# Side-chain changes in a minibinder against an autophagy-related protein

Target, an autophagy-related protein from Petrolisthes: MVRKRDKWTFLDEYTVEERTGQAQRMRRHHPGCVPVVIARASRSRVGNMKELRVNVPGNMTLGQLHITLKDRLCLRPTDALIFLVGSSNTIVPPSSSLAYLYLQHSHIDLFLYLTYCEENALG

Starting binder: SLEEEVDRKFNAAKKMPIEEVGAFLAALQAEFRRLEREGKEEDDEGQALFFLILLVAAHYFNLKAQQ

Co-folded model of the target and the binder:
Amino acid sequence: MVRKRDKWTFLDEYTVEERTGQAQRMRRHHPGCVPVVIARASRSRVGNMKELRVNVPGNMTLGQLHITLKDRLCLRPTDALIFLVGSSNTIVPPSSSLAYLYLQHSHIDLFLYLTYCEENALG
Amino acid sequence: SLEEEVDRKFNAAKKMPIEEVGAFLAALQAEFRRLEREGKEEDDEGQALFFLILLVAAHYFNLKAQQ
């Protein structure tokens, strides 16, 4: 069975109203960016990257985001990432821009939720 | 503030030639790896640095596309 993200700390720690307020502030400060929560799908309680809340330039593609994150995600050059979007865990093409994904898949709290995993983690 | 510092550094990066932008991006990524090894990537400083990395990277990709 494919393992999914366990749960989002952000959803547990803050109400929808608090999260929406944060997203609105982030967008006001940088209108060309979209608010994103990024985390690794984990099969273990000991992980390498924690959940991050960050503005991402809307004109970045997932492919460009992948390149930017590659060094910090401790990935081997041959590893391929799969990105899952939203609560439905929709797999999306690397050519998709963050602005497009935000329009199509943002949560009611105005954040876009991205999970990544290595292709071999699908199992 | 950290937000003002991010904006200042990004505005400076926008004036750099592409070779300097690439070097700056690499240096920022190296600094973020250090914060990760120390467990500080989720702190305010780590979050601000990560955002700056994304801004500079998006600018760098745009410059590369113009070549």

All structures and binding effects described here come from computation rather than measurement.

## Trial 1: aspartate in place of Asn11

The binder's Asn11, in helix 1, makes no steady contact with the target. Changing it to aspartate increases predicted affinity and is carried forward. Asp11 makes no steady contact either, and small packing shifts elsewhere do not clearly explain the gain.

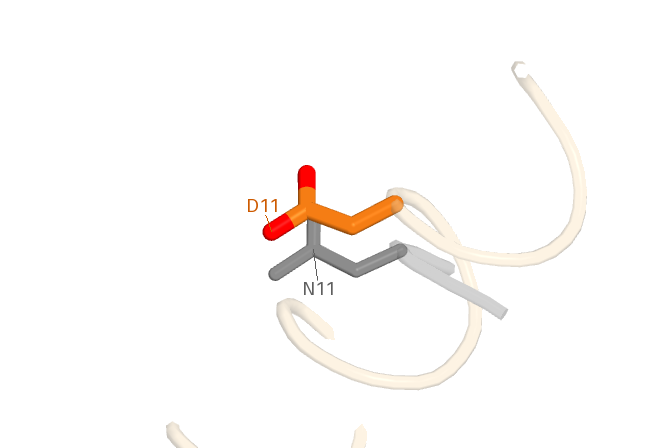
Aspartate in place of Asn11, with the old side chain gray and the new one orange; target residues, blue in close-ups, are too distant to appear. Each close-up shows one of several predicted models, with close polar atoms joined by dashes; only those that persist from model to model count as bonds in the text.

## Trial 2: proline in place of Ala58, tyrosine in place of Phe61

In binder helix 3, Ala58 rests on the target's Pro57, and Phe61 on its Met60, Gln64 and Ile67. The affinity predicted with proline and tyrosine trails far behind that of the running best. Pro58 meets target Met60, while Tyr61 only grazes Ile67 and Thr68. Helix distortion by proline or lost aromatic packing could be responsible.

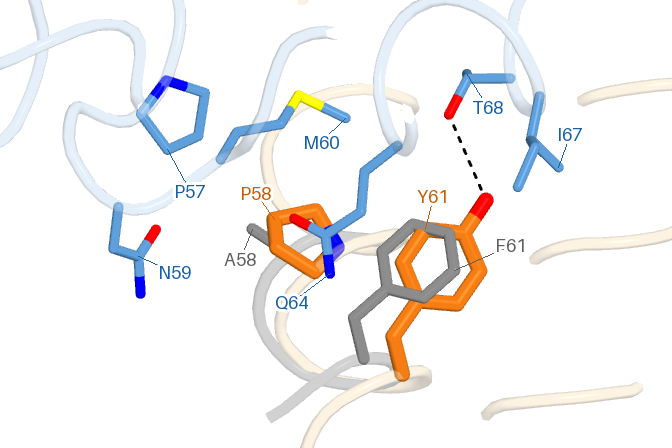
Proline in place of Ala58 and tyrosine in place of Phe61, with target Pro57, Met60, Gln64, Ile67 and Thr68.

## Trial 3: glutamate in place of Gln29

Gln29, in binder helix 2, brushes the target's Asp71. If glutamate is engineered here, the target is predicted to find the binder a looser partner. Glu29 only brushes target Arg72, so it may bring negative charge near Asp71 without a compensating salt bridge.

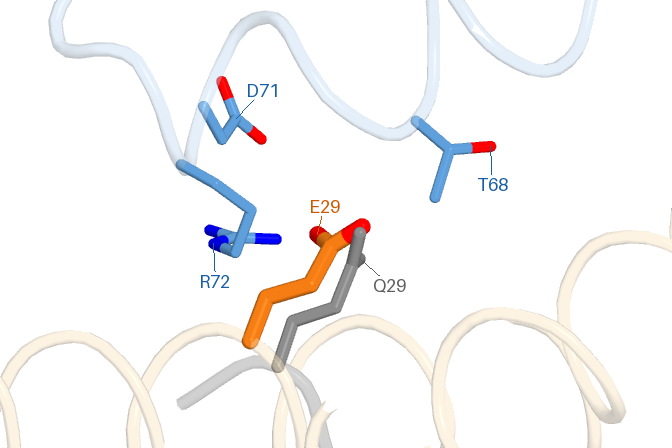
Glutamate in place of Gln29, with target Thr68, Asp71 and Arg72.

## Trial 4: asparagine in place of Asp7, tryptophan in place of Leu55

The binder's Asp7 hydrogen-bonds to target His30, and its Leu55 lightly touches target Cys33 and Pro57. With both changes present, the binder's modelled hold loosens greatly. No reliable bound arrangement emerges, leaving open whether tryptophan's bulk or the lost charge is responsible.

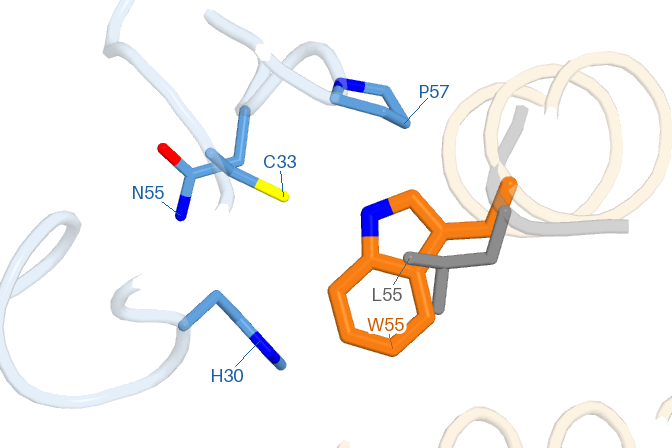
Tryptophan in place of Leu55, with target His30, Cys33, Asn55 and Pro57.

## Trial 5: aspartate in place of Leu54

Leu54, in binder helix 3, lies against the target's Val54, Met60 and Thr68. The aspartate change sharply decreases predicted affinity. The binder has no dependable placement, probably because burying a charge on this largely nonpolar patch is costly.

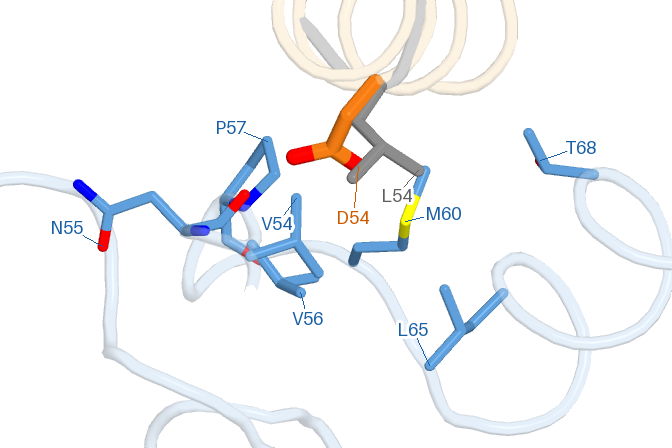
Aspartate in place of Leu54, laid onto the earlier design's pose, with target Val54, Val56, Pro57, Met60, Leu65 and Thr68.

## Trial 6: alanine in place of Glu3, aspartate in place of Glu36, arginine in place of Ala57

The binder's Glu3 hydrogen-bonds to target His29, Glu36 forms a salt bridge with target Arg72, and Ala57 grazes target Met60 and Thr68. The computed affinity conferred by these changes falls far below that of the running best. Ala3 and Asp36 make no steady contact, while Arg57 lies against Met60 and hydrogen-bonds to Thr68. The lost polar contacts or crowding by arginine could each contribute.

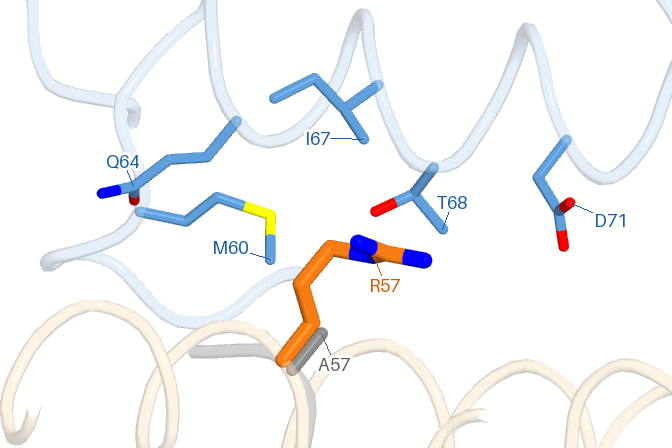
Arginine in place of Ala57, with target Met60, Gln64, Ile67, Thr68 and Asp71.

## Trial 7: aspartate in place of Glu3, glutamate in place of Asp7, leucine in place of Phe51

The binder's Glu3 and Asp7 hydrogen-bond to target His29 and His30, and its Phe51 covers target His30, Cys33 and Asn55. With all three replaced, the target is expected to find a much looser partner. Both hydrogen bonds survive, but Leu51 misses Cys33 and binder Leu54 loses contacts. Poorer packing is a plausible cause, though no change is isolated.

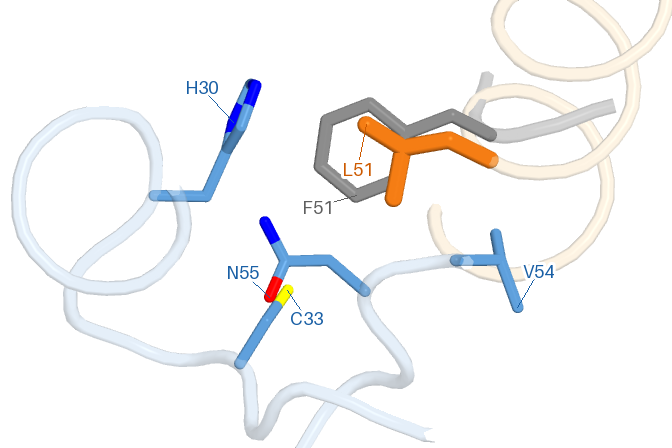
Leucine in place of Phe51, with target His30, Cys33, Val54 and Asn55.

## Trial 8: leucine in place of Phe61

The binder's Phe61 spans target Met60, Gln64 and Ile67. Provided leucine is present, the predicted hold loosens considerably. Leu61 retains only Gln64, suggesting that this surface needs the reach of phenylalanine.

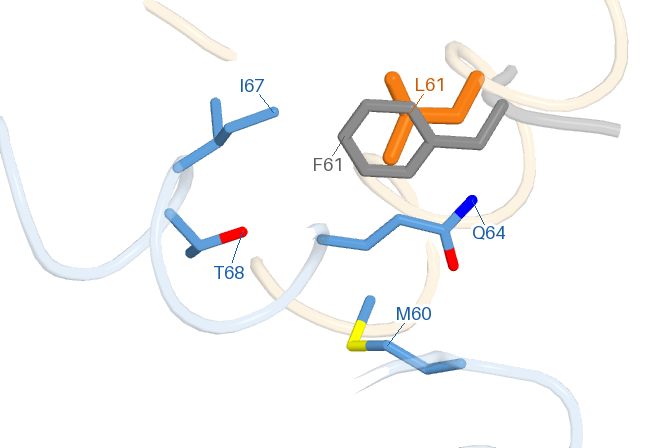
Leucine in place of Phe61, with target Met60, Gln64, Ile67 and Thr68.

## Trial 9: isoleucine in place of Phe51

The binder's Phe51 sits against target His30, Cys33 and Asn55. The isoleucine change greatly decreases modelled affinity. Ile51 keeps these neighbors, but the binder shifts, losing the links from its Asp7 to target His30 and from its Arg33 to target Asp71. The flat ring may seat the binder in a way that neither isoleucine nor leucine reproduces.

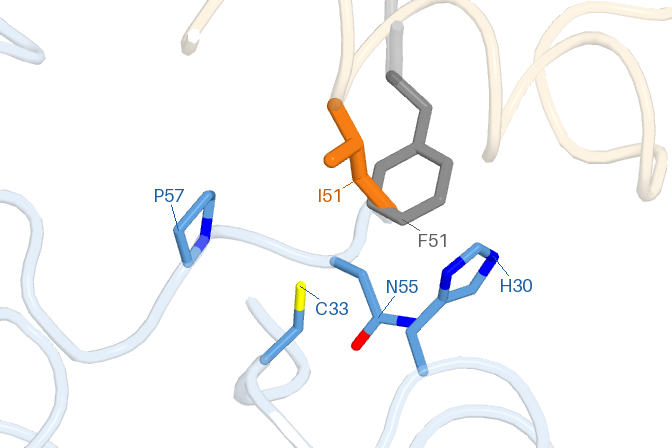
Isoleucine in place of Phe51, with target His30, Cys33, Asn55 and Pro57.

## Trial 10: aspartate in place of Phe32, leucine in place of Phe50

The binder's Phe32 leans on target Arg72, and its Phe50 on target Leu52, Leu69 and Arg72. The predicted affinity conferred by this pair exceeds that of the running best, and both changes are kept. Asp32 forms a salt bridge with Arg72, while Leu50 settles against target Leu52 and Val54. Charge pairing and a better nonpolar fit may both help, but their shares are unknown.

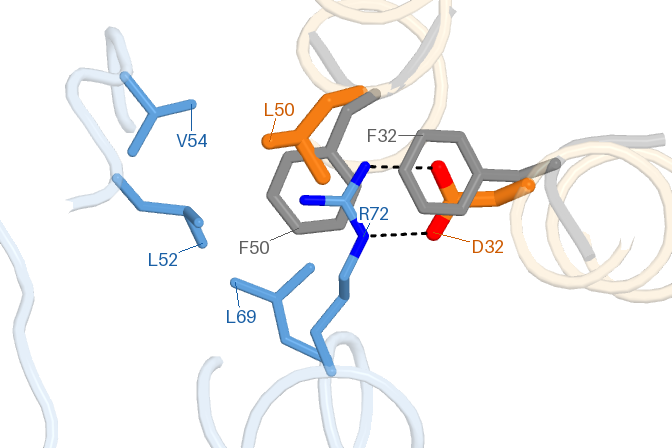
Aspartate in place of Phe32 and leucine in place of Phe50, with target Leu52, Val54, Leu69 and Arg72.

## Trial 11: proline in place of Asp44

Asp44, at the start of binder helix 3, has no steady target contact. With proline here, the target is predicted to find an essentially unchanged partner, and the running best stands. Pro44 also stays clear of the target, and a helix's first turn often tolerates proline.

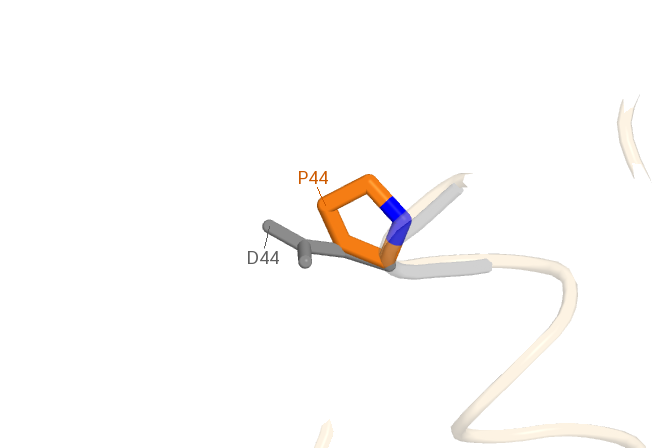
Proline in place of Asp44, with no target residue near enough to draw.

## Trial 12: glutamine in place of Lys14, isoleucine in place of Glu36, aspartate in place of Glu42

The binder's Lys14 has no steady target contact, Glu36 now only skims target Asp71 and Arg72, and loop residue Glu42 skims target Lys50. With these changes, the expected hold tightens, and all three are carried forward. Gln14 remains out of contact, Ile36 nestles against Asp71 and Arg72, and Asp42 forms a salt bridge with Lys50. The firmer contacts, or removing an acid beside Asp71, may account for the joint gain.

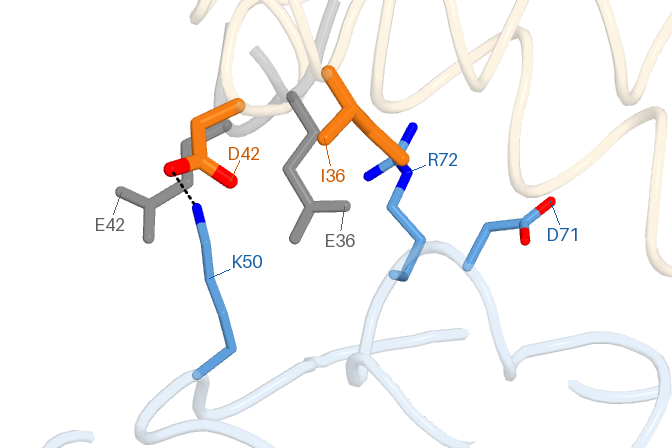
Isoleucine in place of Glu36 and aspartate in place of Glu42, with target Lys50, Asp71 and Arg72.

## Trial 13: isoleucine in place of Leu54

The binder's Leu54 contacts target Val54, Met60 and Thr68. The isoleucine change barely alters predicted affinity and is not kept. Ile54 meets target Val54, Val56, Pro57, Met60 and Leu69. Given the result with aspartate, nonpolar character seems to matter more than exact branching.

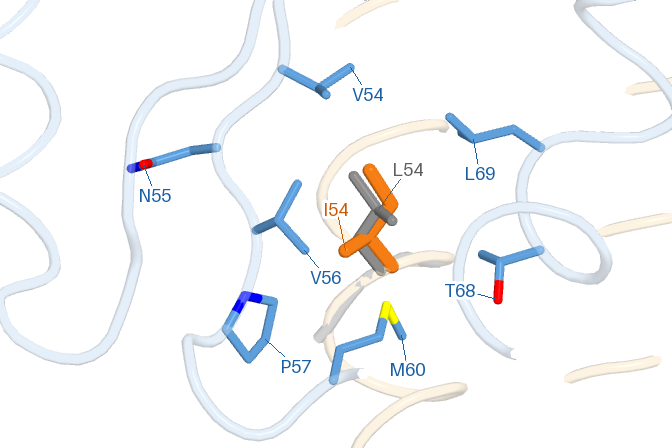
Isoleucine in place of Leu54, with target Val54, Val56, Pro57, Met60, Thr68 and Leu69.

## Trial 14: threonine in place of Glu41

Glu41, in the binder's loop, forms a salt bridge with target Lys50 and a backbone hydrogen bond to target Arg72. The computed affinity conferred by threonine roughly equals that of the running best, which stands. Thr41 only rests against Arg72. The lost bridge may be dispensable because binder Asp42 also pairs with Lys50.

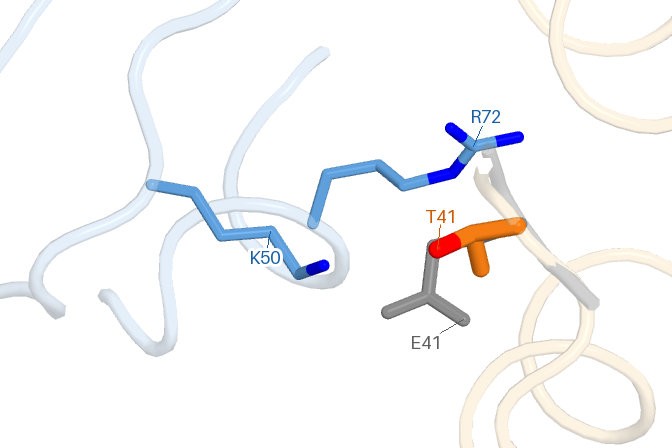
Threonine in place of Glu41, with target Lys50 and Arg72.

## Trial 15: glutamate in place of Ala57

The binder's Ala57 rests on target Thr68. If glutamate is engineered here, the target is predicted to find a far looser partner. Glu57 hydrogen-bonds to Thr68, but binder Phe61 loses target Met60, as it did alongside Arg57. A long, charged side chain probably disturbs the close approach of the helix.

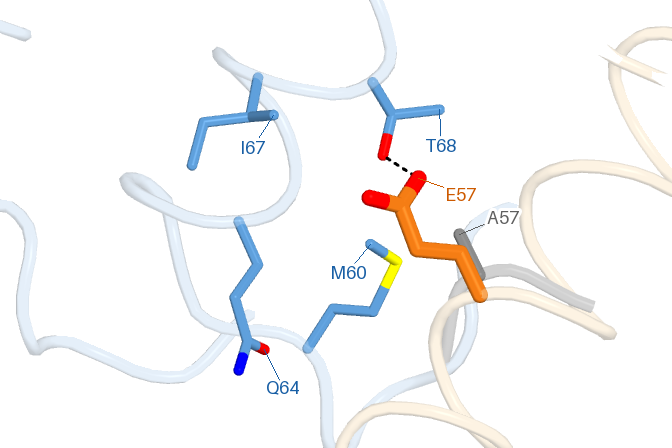
Glutamate in place of Ala57, with target Met60, Gln64, Ile67 and Thr68.

## Trial 16: aspartate in place of Glu41

The binder's Glu41 engages target Lys50 and Arg72. With aspartate present, the modelled hold stays about the same, and the change is not adopted. Asp41 keeps both partners while binder Asp42 loses its bridge to Lys50, again suggesting that one bridge suffices.

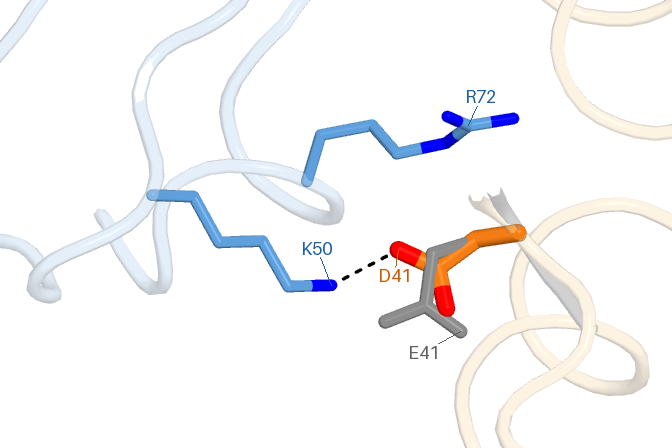
Aspartate in place of Glu41, with target Lys50 and Arg72.

## Trial 17: proline in place of Ala57

The binder's Ala57 meets target Thr68 from within helix 3. The proline change markedly decreases predicted affinity. Pro57 leaves Thr68 and only grazes target Met60. The site appears to need a small residue on a regular helix, which proline would distort.

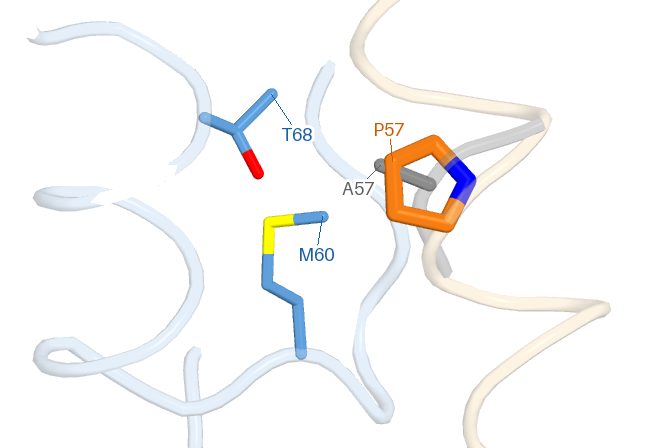
Proline in place of Ala57, with target Met60 and Thr68.

## The resulting design

The overall best is the design from trial 12, with the changes of trials 1, 10 and 12. Its interface is confidently modelled, and its predicted affinity far exceeds that of the starting binder.

Final binder: SLEEEVDRKFDAAQKMPIEEVGAFLAALQAEDRRLIREGKEDDDEGQALLFLILLVAAHYFNLKAQQ

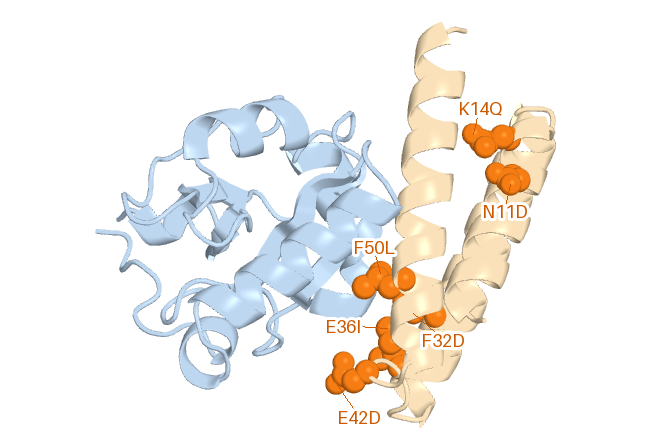
The final complex, with the target pale blue, the binder pale orange and side chains that differ from the start as orange spheres.

## What the target wants from a binder

The predictions favor a nonpolar face on binder helix 3. It needs phenylalanine at 51, against target His30, Cys33 and Asn55, and at 61, against target Met60 and Gln64. Leucine or isoleucine suits position 54, over target Val54 and Met60, and alanine suits 57, against target Thr68.

Around this core, the favored design pairs binder Asp32 with target Arg72, Arg33 with target Asp71, and a loop acid at 41 or 42 with target Lys50. Binder Ile36 and Leu50 add packing, and Glu3 and Asp7 hydrogen-bond to target His29 and His30. None of these is shown to help on its own.

The predictions disfavor smaller aliphatic replacements for the binder's Phe51 or Phe61, aspartate at 54, glutamate at 29, and long charged residues or proline at 57, even where the replacement adds a hydrogen bond.